The target was the rubrerythrin diiron-binding domain-containing protein from Geobacter.

Target sequence: MARMSVDMMTVLHKCAEIELKSMELYDLYADCFTHDLDVARMWRRAAREEEDHANQFRLALKMRDGVIREVNLDPCRVEYILKELQFAIDRVKLSCPTLEEAFHSAIKLEEDLSGMHVQYVVDFEDEMCRKFFNALMMDDKIHVSRLREAYDRQTKTRDR

Starting nanobody, numbered sequentially along the chain: EVQLLESGGGEVQPGGSLRLSCAASGFTVSTHIMSWYRQAPGKQREWVSVILRFGGTSYAESVKGRFTISRDNAKNTLYLQMSSLRAEDTAVYYCTSVTPSPRDYYDFVIYWGQGTLVTVKP

Predicted complex (target, then binder):
């Protein structure tokens, strides 16, 4: 019978870790930009949204055997993203980026993660679970668009 | 209560150097985000530099390579080492301390010192 494999659990744990590291990175960006509180608050909000994504993976890990058929994500890709995130975190702890550098980095990260949300990665046997997680993700789907809009606002303000 | 007291301001010739100090009380400087701001006569206050809790720093473009922010945790003091000073650096310099608000995760509490005057002679 379908038991959640060690490999499936490992990938899901690492996906949750990616989201928590994204939260940490965005909180560091917020600290870097406290001289512009609208910017700092925007980064705090982005960080909170990543925590919500991590909690979705944690919820999937709590599902009993037979609920999840498979996890569709390359472990090598997950490890690559984890290493890149840790590198970015370590750099910010030594030196803050410019605002443009922070937006560029965040938009690239979110584009890399767009195919890693629970609804795309986890193949559910149970239709009710699939519908539940799909509904959770509909509330969060505009994250990349929100970052791009914030970037556009900030560059327009700075051109003045 | 949080208090920030700047010192070290004064008159200096162009190209000269000056070190500002900000003595903090009521908190430990390493637990807050510490910054310098300045306000020239008739101008809006502008950010100069920040040092994060973990030691990361950033500078306004106008001062990069000339100013260095640092802190001494044992003395609970923030510093701004200024070199290659120019007339446009003339301003009142303010020390700030920033922490996330305990009431609202998305907001911040900012404390300001009274300022110290730096005058770079023409």
């Amino acid at each position: 019978m379908a038991r959640m494999s060690v490999d499936m659990m490992t990938v899901l744990h690492k996906c949750a870790e990616i989201e928590l590291k994204s939260m940490e990175l965005y909180d560091l960006y917020a600290d870097c930009f406290t001289h512009d509180l609208d910017v700092a608050r925007m980064w705090r909000r982005a960080a909170r949204e990543e925590e919500d994504h991590a909690n979705q993976f944690r919820l999937a890990l709590k599902m009993r055997d037979g609920v999840i058929r498979e996890v569709n994500l390359d472990p090598c890709r997950v490890e690559y993203i984890l290493k890149e995130l840790q590198f970015a975190i370590d750099r910010v702890k030594l030196s803050c980026p410019t605002l443009e550098e922070a937006f560029h980095s965040a938009i690239k990260l979110e584009e890399d993660l767009s195919g890693m949300h629970v609804q795309y990665v986890v193949d559910f046997e149970d239709e009710m679970c699939r519908k539940f997680f799909n509904a959770l993700m509909m509330d969060d789907k505009i994250h990349v668009s929100r970052l791009r809009e914030a970037y556009d606002r900030q560059t327009k303000t700075r051109d003045r | 209560e949080v208090q920030l007291l700047e010192s070290g301001g004064g008159e200096v010739q162009p190209g000269g150097s000056l070190r500002l100090s900000c003595a903090a009380s009521g908190f430990t400087v390493s637990t807050h985000i510490m910054s310098w701001y300045r306000q020239a006569p008739g101008k809006q206050r502008e950010w100069v530099s920040v040092i994060l809790r973990f030691g990361g720093t950033s500078y306004a473009e106008s001062v990069k390579g000339r100013f260095t922010i640092s802190r001494d945790n044992a003395k609970n003091t923030l510093y701004l080492q200024m070199s290659s000073l120019r007339a446009e650096d003339t301003a009142v310099y303010y020390c700030t301390s920033v922490t996330p608000s305990p009431r609202d995760y998305y907001d911040f509490v900012i404390y300001w010192g009274q300022g110290t005057l730096v005058t770079v002679k023409p």

Every structure and every effect on binding described here was computed, and none was measured.

## Step 1: Y106→D

The nanobody's Y106, in CDR3, lay against the target's helical arginines R44, R45 and R48. Changing it to aspartate was predicted to weaken binding greatly, and the starting sequence remained the working design. The variant could not be placed reliably on the target. Although a negative charge might seem suited to arginines, their long side chains probably needed the broad ring to rest against.

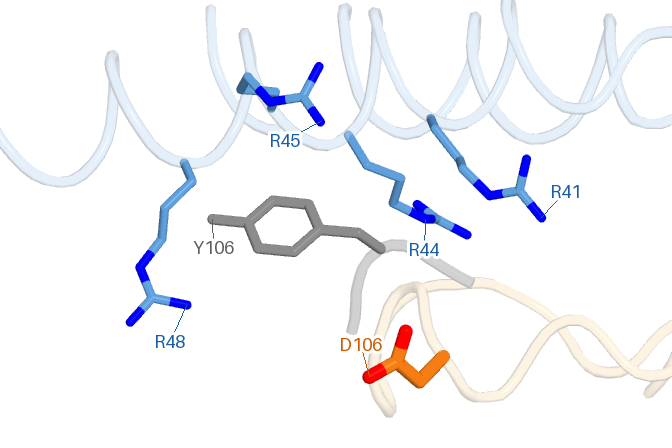
Y106→D laid onto the earlier design's pose, with the old side chain gray, the new one orange, and target residues R41, R44, R45 and R48 blue. In every panel, a dashed line is a polar contact in that particular model; some don't hold up in repeat predictions, and the text doesn't count them.

## Step 2: F108→Y

F108, also in CDR3, packed against target residues T34, L37, A40 and R44. Tyrosine here was predicted to strengthen binding and entered the working design. Its ring kept T34, L37 and A40, while contact with R44 dropped out, reappearing in later models. The hydroxyl may suit this partly polar patch, but no new hydrogen bond explained the gain.

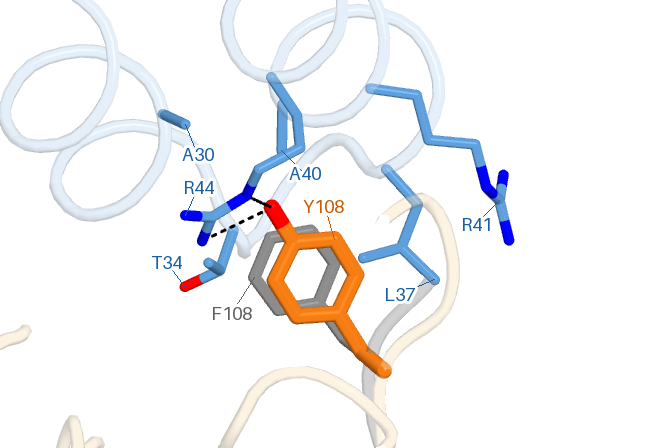
F108→Y with target residues T34, L37, A40 and R44.

## Step 3: S58→G

In CDR2, S58 rested on C96 in a target loop. The change to glycine was predicted to strengthen binding and was carried forward with Y108. G58 only grazed C96, so removing the side chain may have let the neighbouring backbone settle closer to the loop.

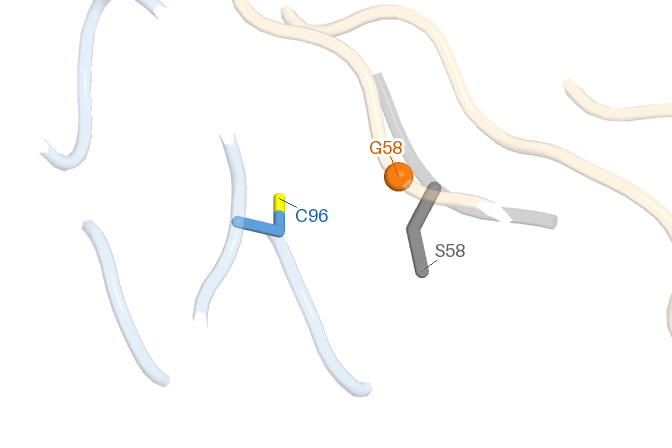
S58→G beside target residue C96.

## Step 4: I110→M

I110 in CDR3 made a hydrophobic contact with the target's L37. Methionine was predicted to leave binding about the same, so isoleucine stayed. M110 found no consistent partner, which suggested that the contact with L37 contributed little.

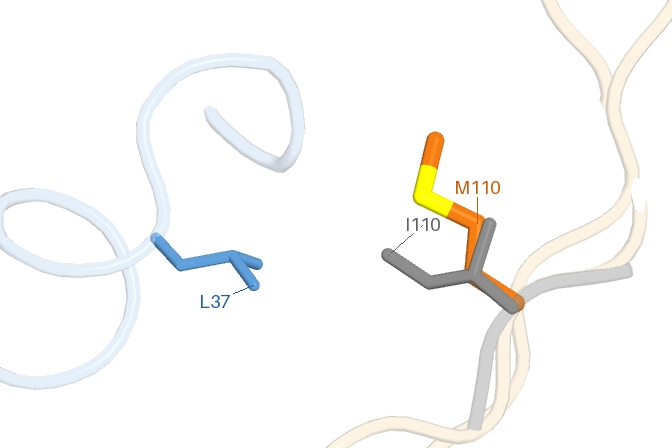
I110→M beside target residue L37.

## Step 5: G56→M

G56 in CDR2 formed a backbone-to-backbone hydrogen bond with the target's K93. Introducing methionine was predicted to weaken binding severely, and glycine was retained. No dependable bound arrangement emerged. Glycine allows close approach and backbone angles that other residues disfavor, and either property could have supported the bond.

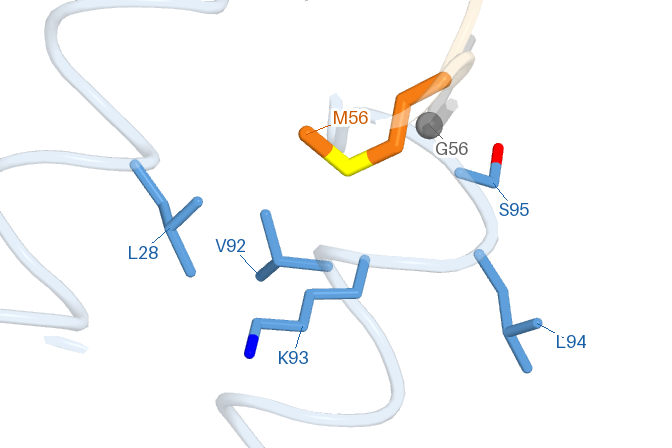
G56→M with target residues L28, V92, K93, L94 and S95.

## Step 6: V98→N

The CDR3 residue V98 sat against the target's T34. With asparagine in its place, predicted binding hardly moved, and the working design kept valine. N98 only brushed T34, and the nanobody's Y108 lost contact with target R44. Neither contact appeared to be decisive.

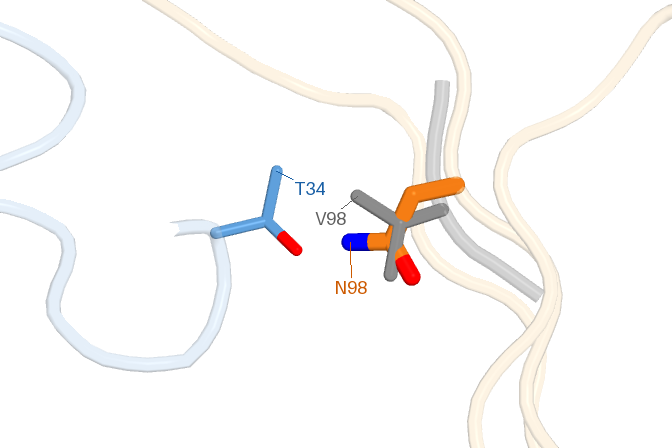
V98→N beside target residue T34.

## Step 7: D107→N

D107 in CDR3 formed a salt bridge with the target's R41. Its neutral counterpart, asparagine, was predicted to make little difference and was not adopted. N107 hydrogen-bonded to R41, while the nanobody's Y105 lost its packing on target R48. A neutral polar partner for R41 seemed about as useful as a charged one.

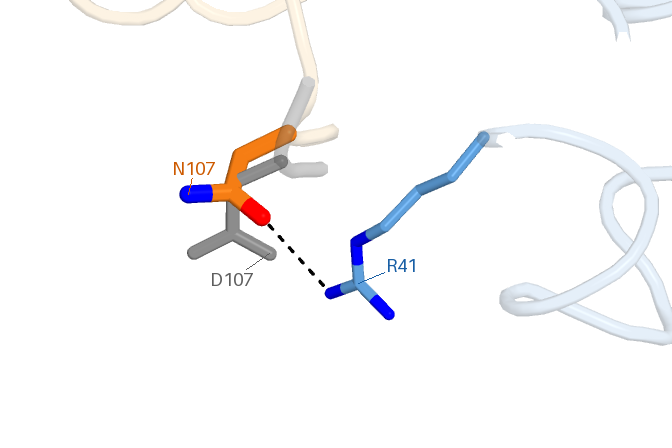
D107→N beside target residue R41.

## Step 8: G58→L

This step put leucine in place of G58, which made only faint contact with the target's C96. The change was predicted to weaken binding sharply and was discarded. L58 packed against target F33 and C96, but the nanobody's T57 lost a backbone hydrogen bond to target L94. The side chain probably propped the two backbones apart, costing more than its packing returned.

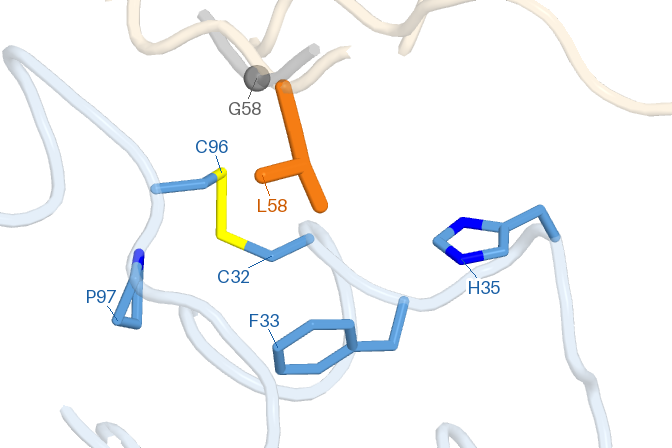
G58→L with target residues C32, F33, H35, C96 and P97.

## Step 9: P100→Y

P100 in CDR3 leaned on the target's R44. Tyrosine left predicted binding essentially unchanged, so proline remained. Y100 kept that packing and added hydrogen bonds to target D31 and R44. These brought no evident benefit, perhaps because polar groups must give up bonds to water in order to pair.

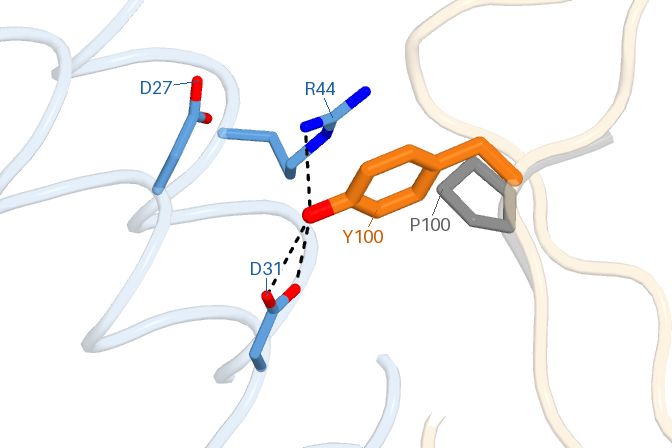
P100→Y with target residues D27, D31 and R44.

## Step 10: Y105→D

Y105 in CDR3 hydrogen-bonded to the target's D27, made a backbone hydrogen bond to R44, and lay against R44 and R48. Aspartate was predicted to neither strengthen nor weaken binding appreciably, and tyrosine stayed. D105 still touched R44 and formed a salt bridge with R48, while the nanobody's P100 and Y108 both lost contact with R44. The new charge pair may have offset the lost bonds and packing.

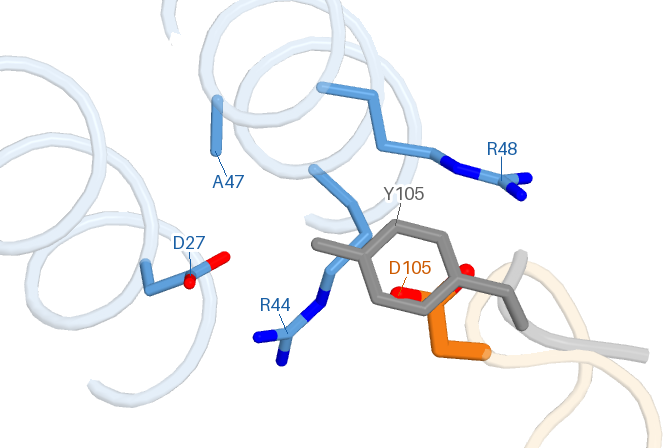
Y105→D with target residues D27, R44, A47 and R48.

## Step 11: V50→W

V50 in CDR2 lay just within reach of the target's D31, C32 and C96. Enlarging it to tryptophan was predicted to weaken binding by a wide margin, so the working design kept valine. The modelled complex was too uncertain to assign contacts. Most likely, the space around valine could not hold an indole ring.

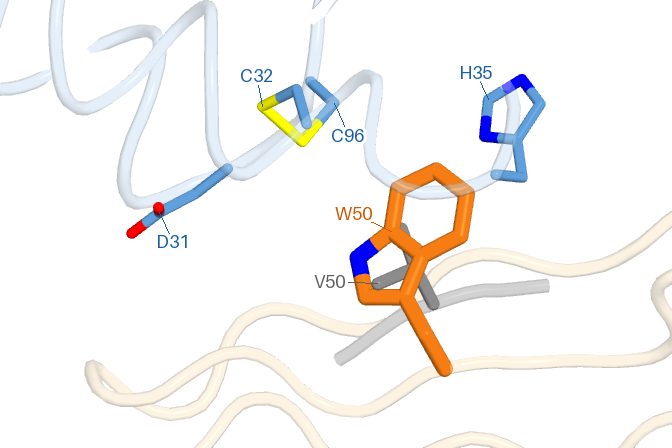
V50→W with target residues D31, C32, H35 and C96.

## Step 12: T57→V

The backbone of T57 in CDR2 hydrogen-bonded to that of the target's L94 and C96. Predicted binding was much the same with valine, and the change was not kept. V57 preserved these bonds. Valine resembles threonine in shape but lacks its hydroxyl, which therefore seemed dispensable.

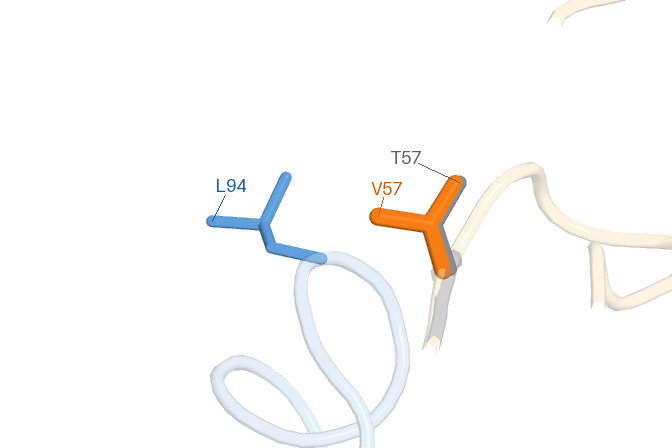
T57→V beside target residue L94.

## Step 13: G58→M

G58, still only skimming the target's C96, was next changed to methionine. This was predicted to weaken binding, though less than leucine had, and glycine stayed. M58 likewise packed on target F33 and C96, and the backbone bond between nanobody T57 and target L94 again disappeared. Its flexible, unbranched chain may have eased the crowding without removing it.

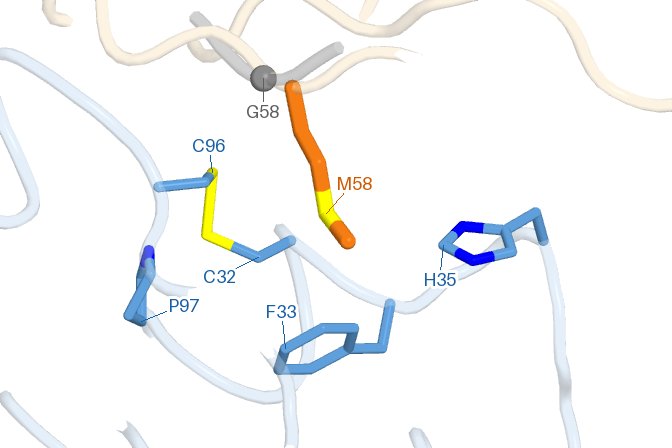
G58→M with target residues C32, F33, H35, C96 and P97.

## Step 14: F54→P

F54 in CDR2 contacted the target's L28 and K93. Proline was predicted to strengthen binding and joined Y108 and G58 in the working design. P54 kept only the contact with K93, so packing did not account for the gain. Proline restricts the backbone and may have steadied CDR2 in a shape that fitted the target.

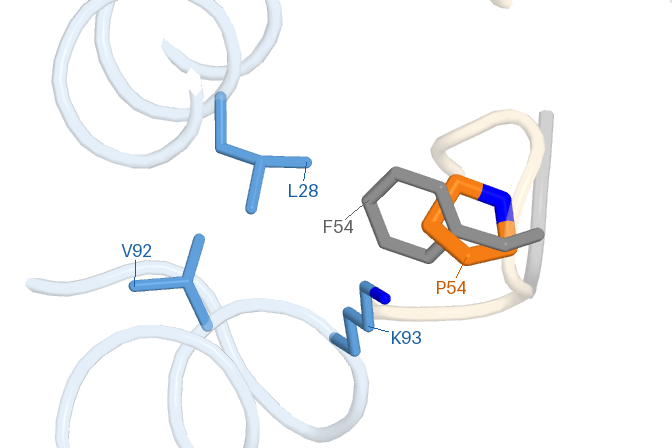
F54→P with target residues L28, V92 and K93.

## Step 15: G56→M

With P54 now nearby, methionine again replaced G56, whose backbone bonded to the target's K93. Once more the change was predicted to weaken binding greatly, and it was dropped. The variant had no reliable placement, suggesting that the need for glycine held with either residue at position 54.

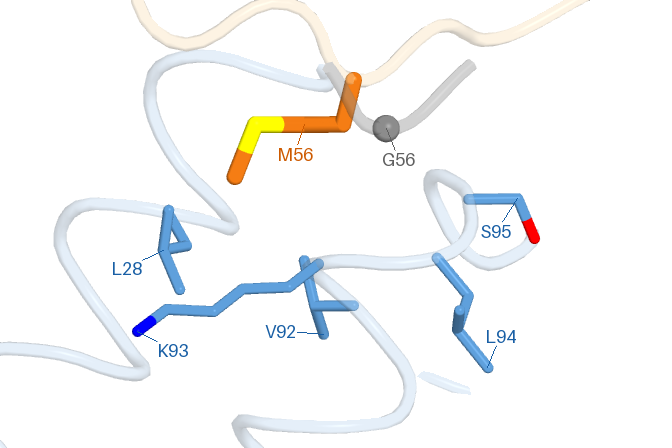
G56→M with target residues L28, V92, K93, L94 and S95.

## What the predictions favored

The best design combined F108→Y, S58→G and F54→P. Its interface was modelled with confidence, and it was predicted to bind far more strongly than the starting nanobody.

Final sequence: EVQLLESGGGEVQPGGSLRLSCAASGFTVSTHIMSWYRQAPGKQREWVSVILRPGGTGYAESVKGRFTISRDNAKNTLYLQMSSLRAEDTAVYYCTSVTPSPRDYYDYVIYWGQGTLVTVKP

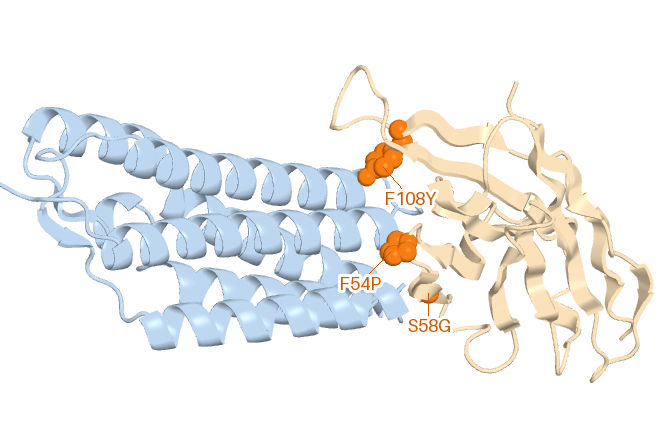
The whole final complex, with the target pale blue, the nanobody pale orange, and side chains that differ from the start as orange spheres.

The predictions favored a compact CDR2 whose backbone, at positions 56 and 57, paired with the target's K93, L94 and C96. This went best with proline at 54, glycine at 56 and 58, and the modest valine at 50, while threonine or valine served at 57. Nearby, the nanobody's R53 formed a salt bridge with target D31, its I33 and L52 packed on that same residue, and its framework Y37 and W47 met target H35, although none of these was varied.

In CDR3, the predictions favored tyrosine at 106 against the target's R44 and R45, and at 108 over its T34, L37, A40 and R44. Positions 98, 100, 105, 107 and 110 each tolerated the one alternative tried. The changes to avoid were trading the ring at 106 for a small acid and adding bulk at 50, 56 or 58, even where a larger side chain made new contacts.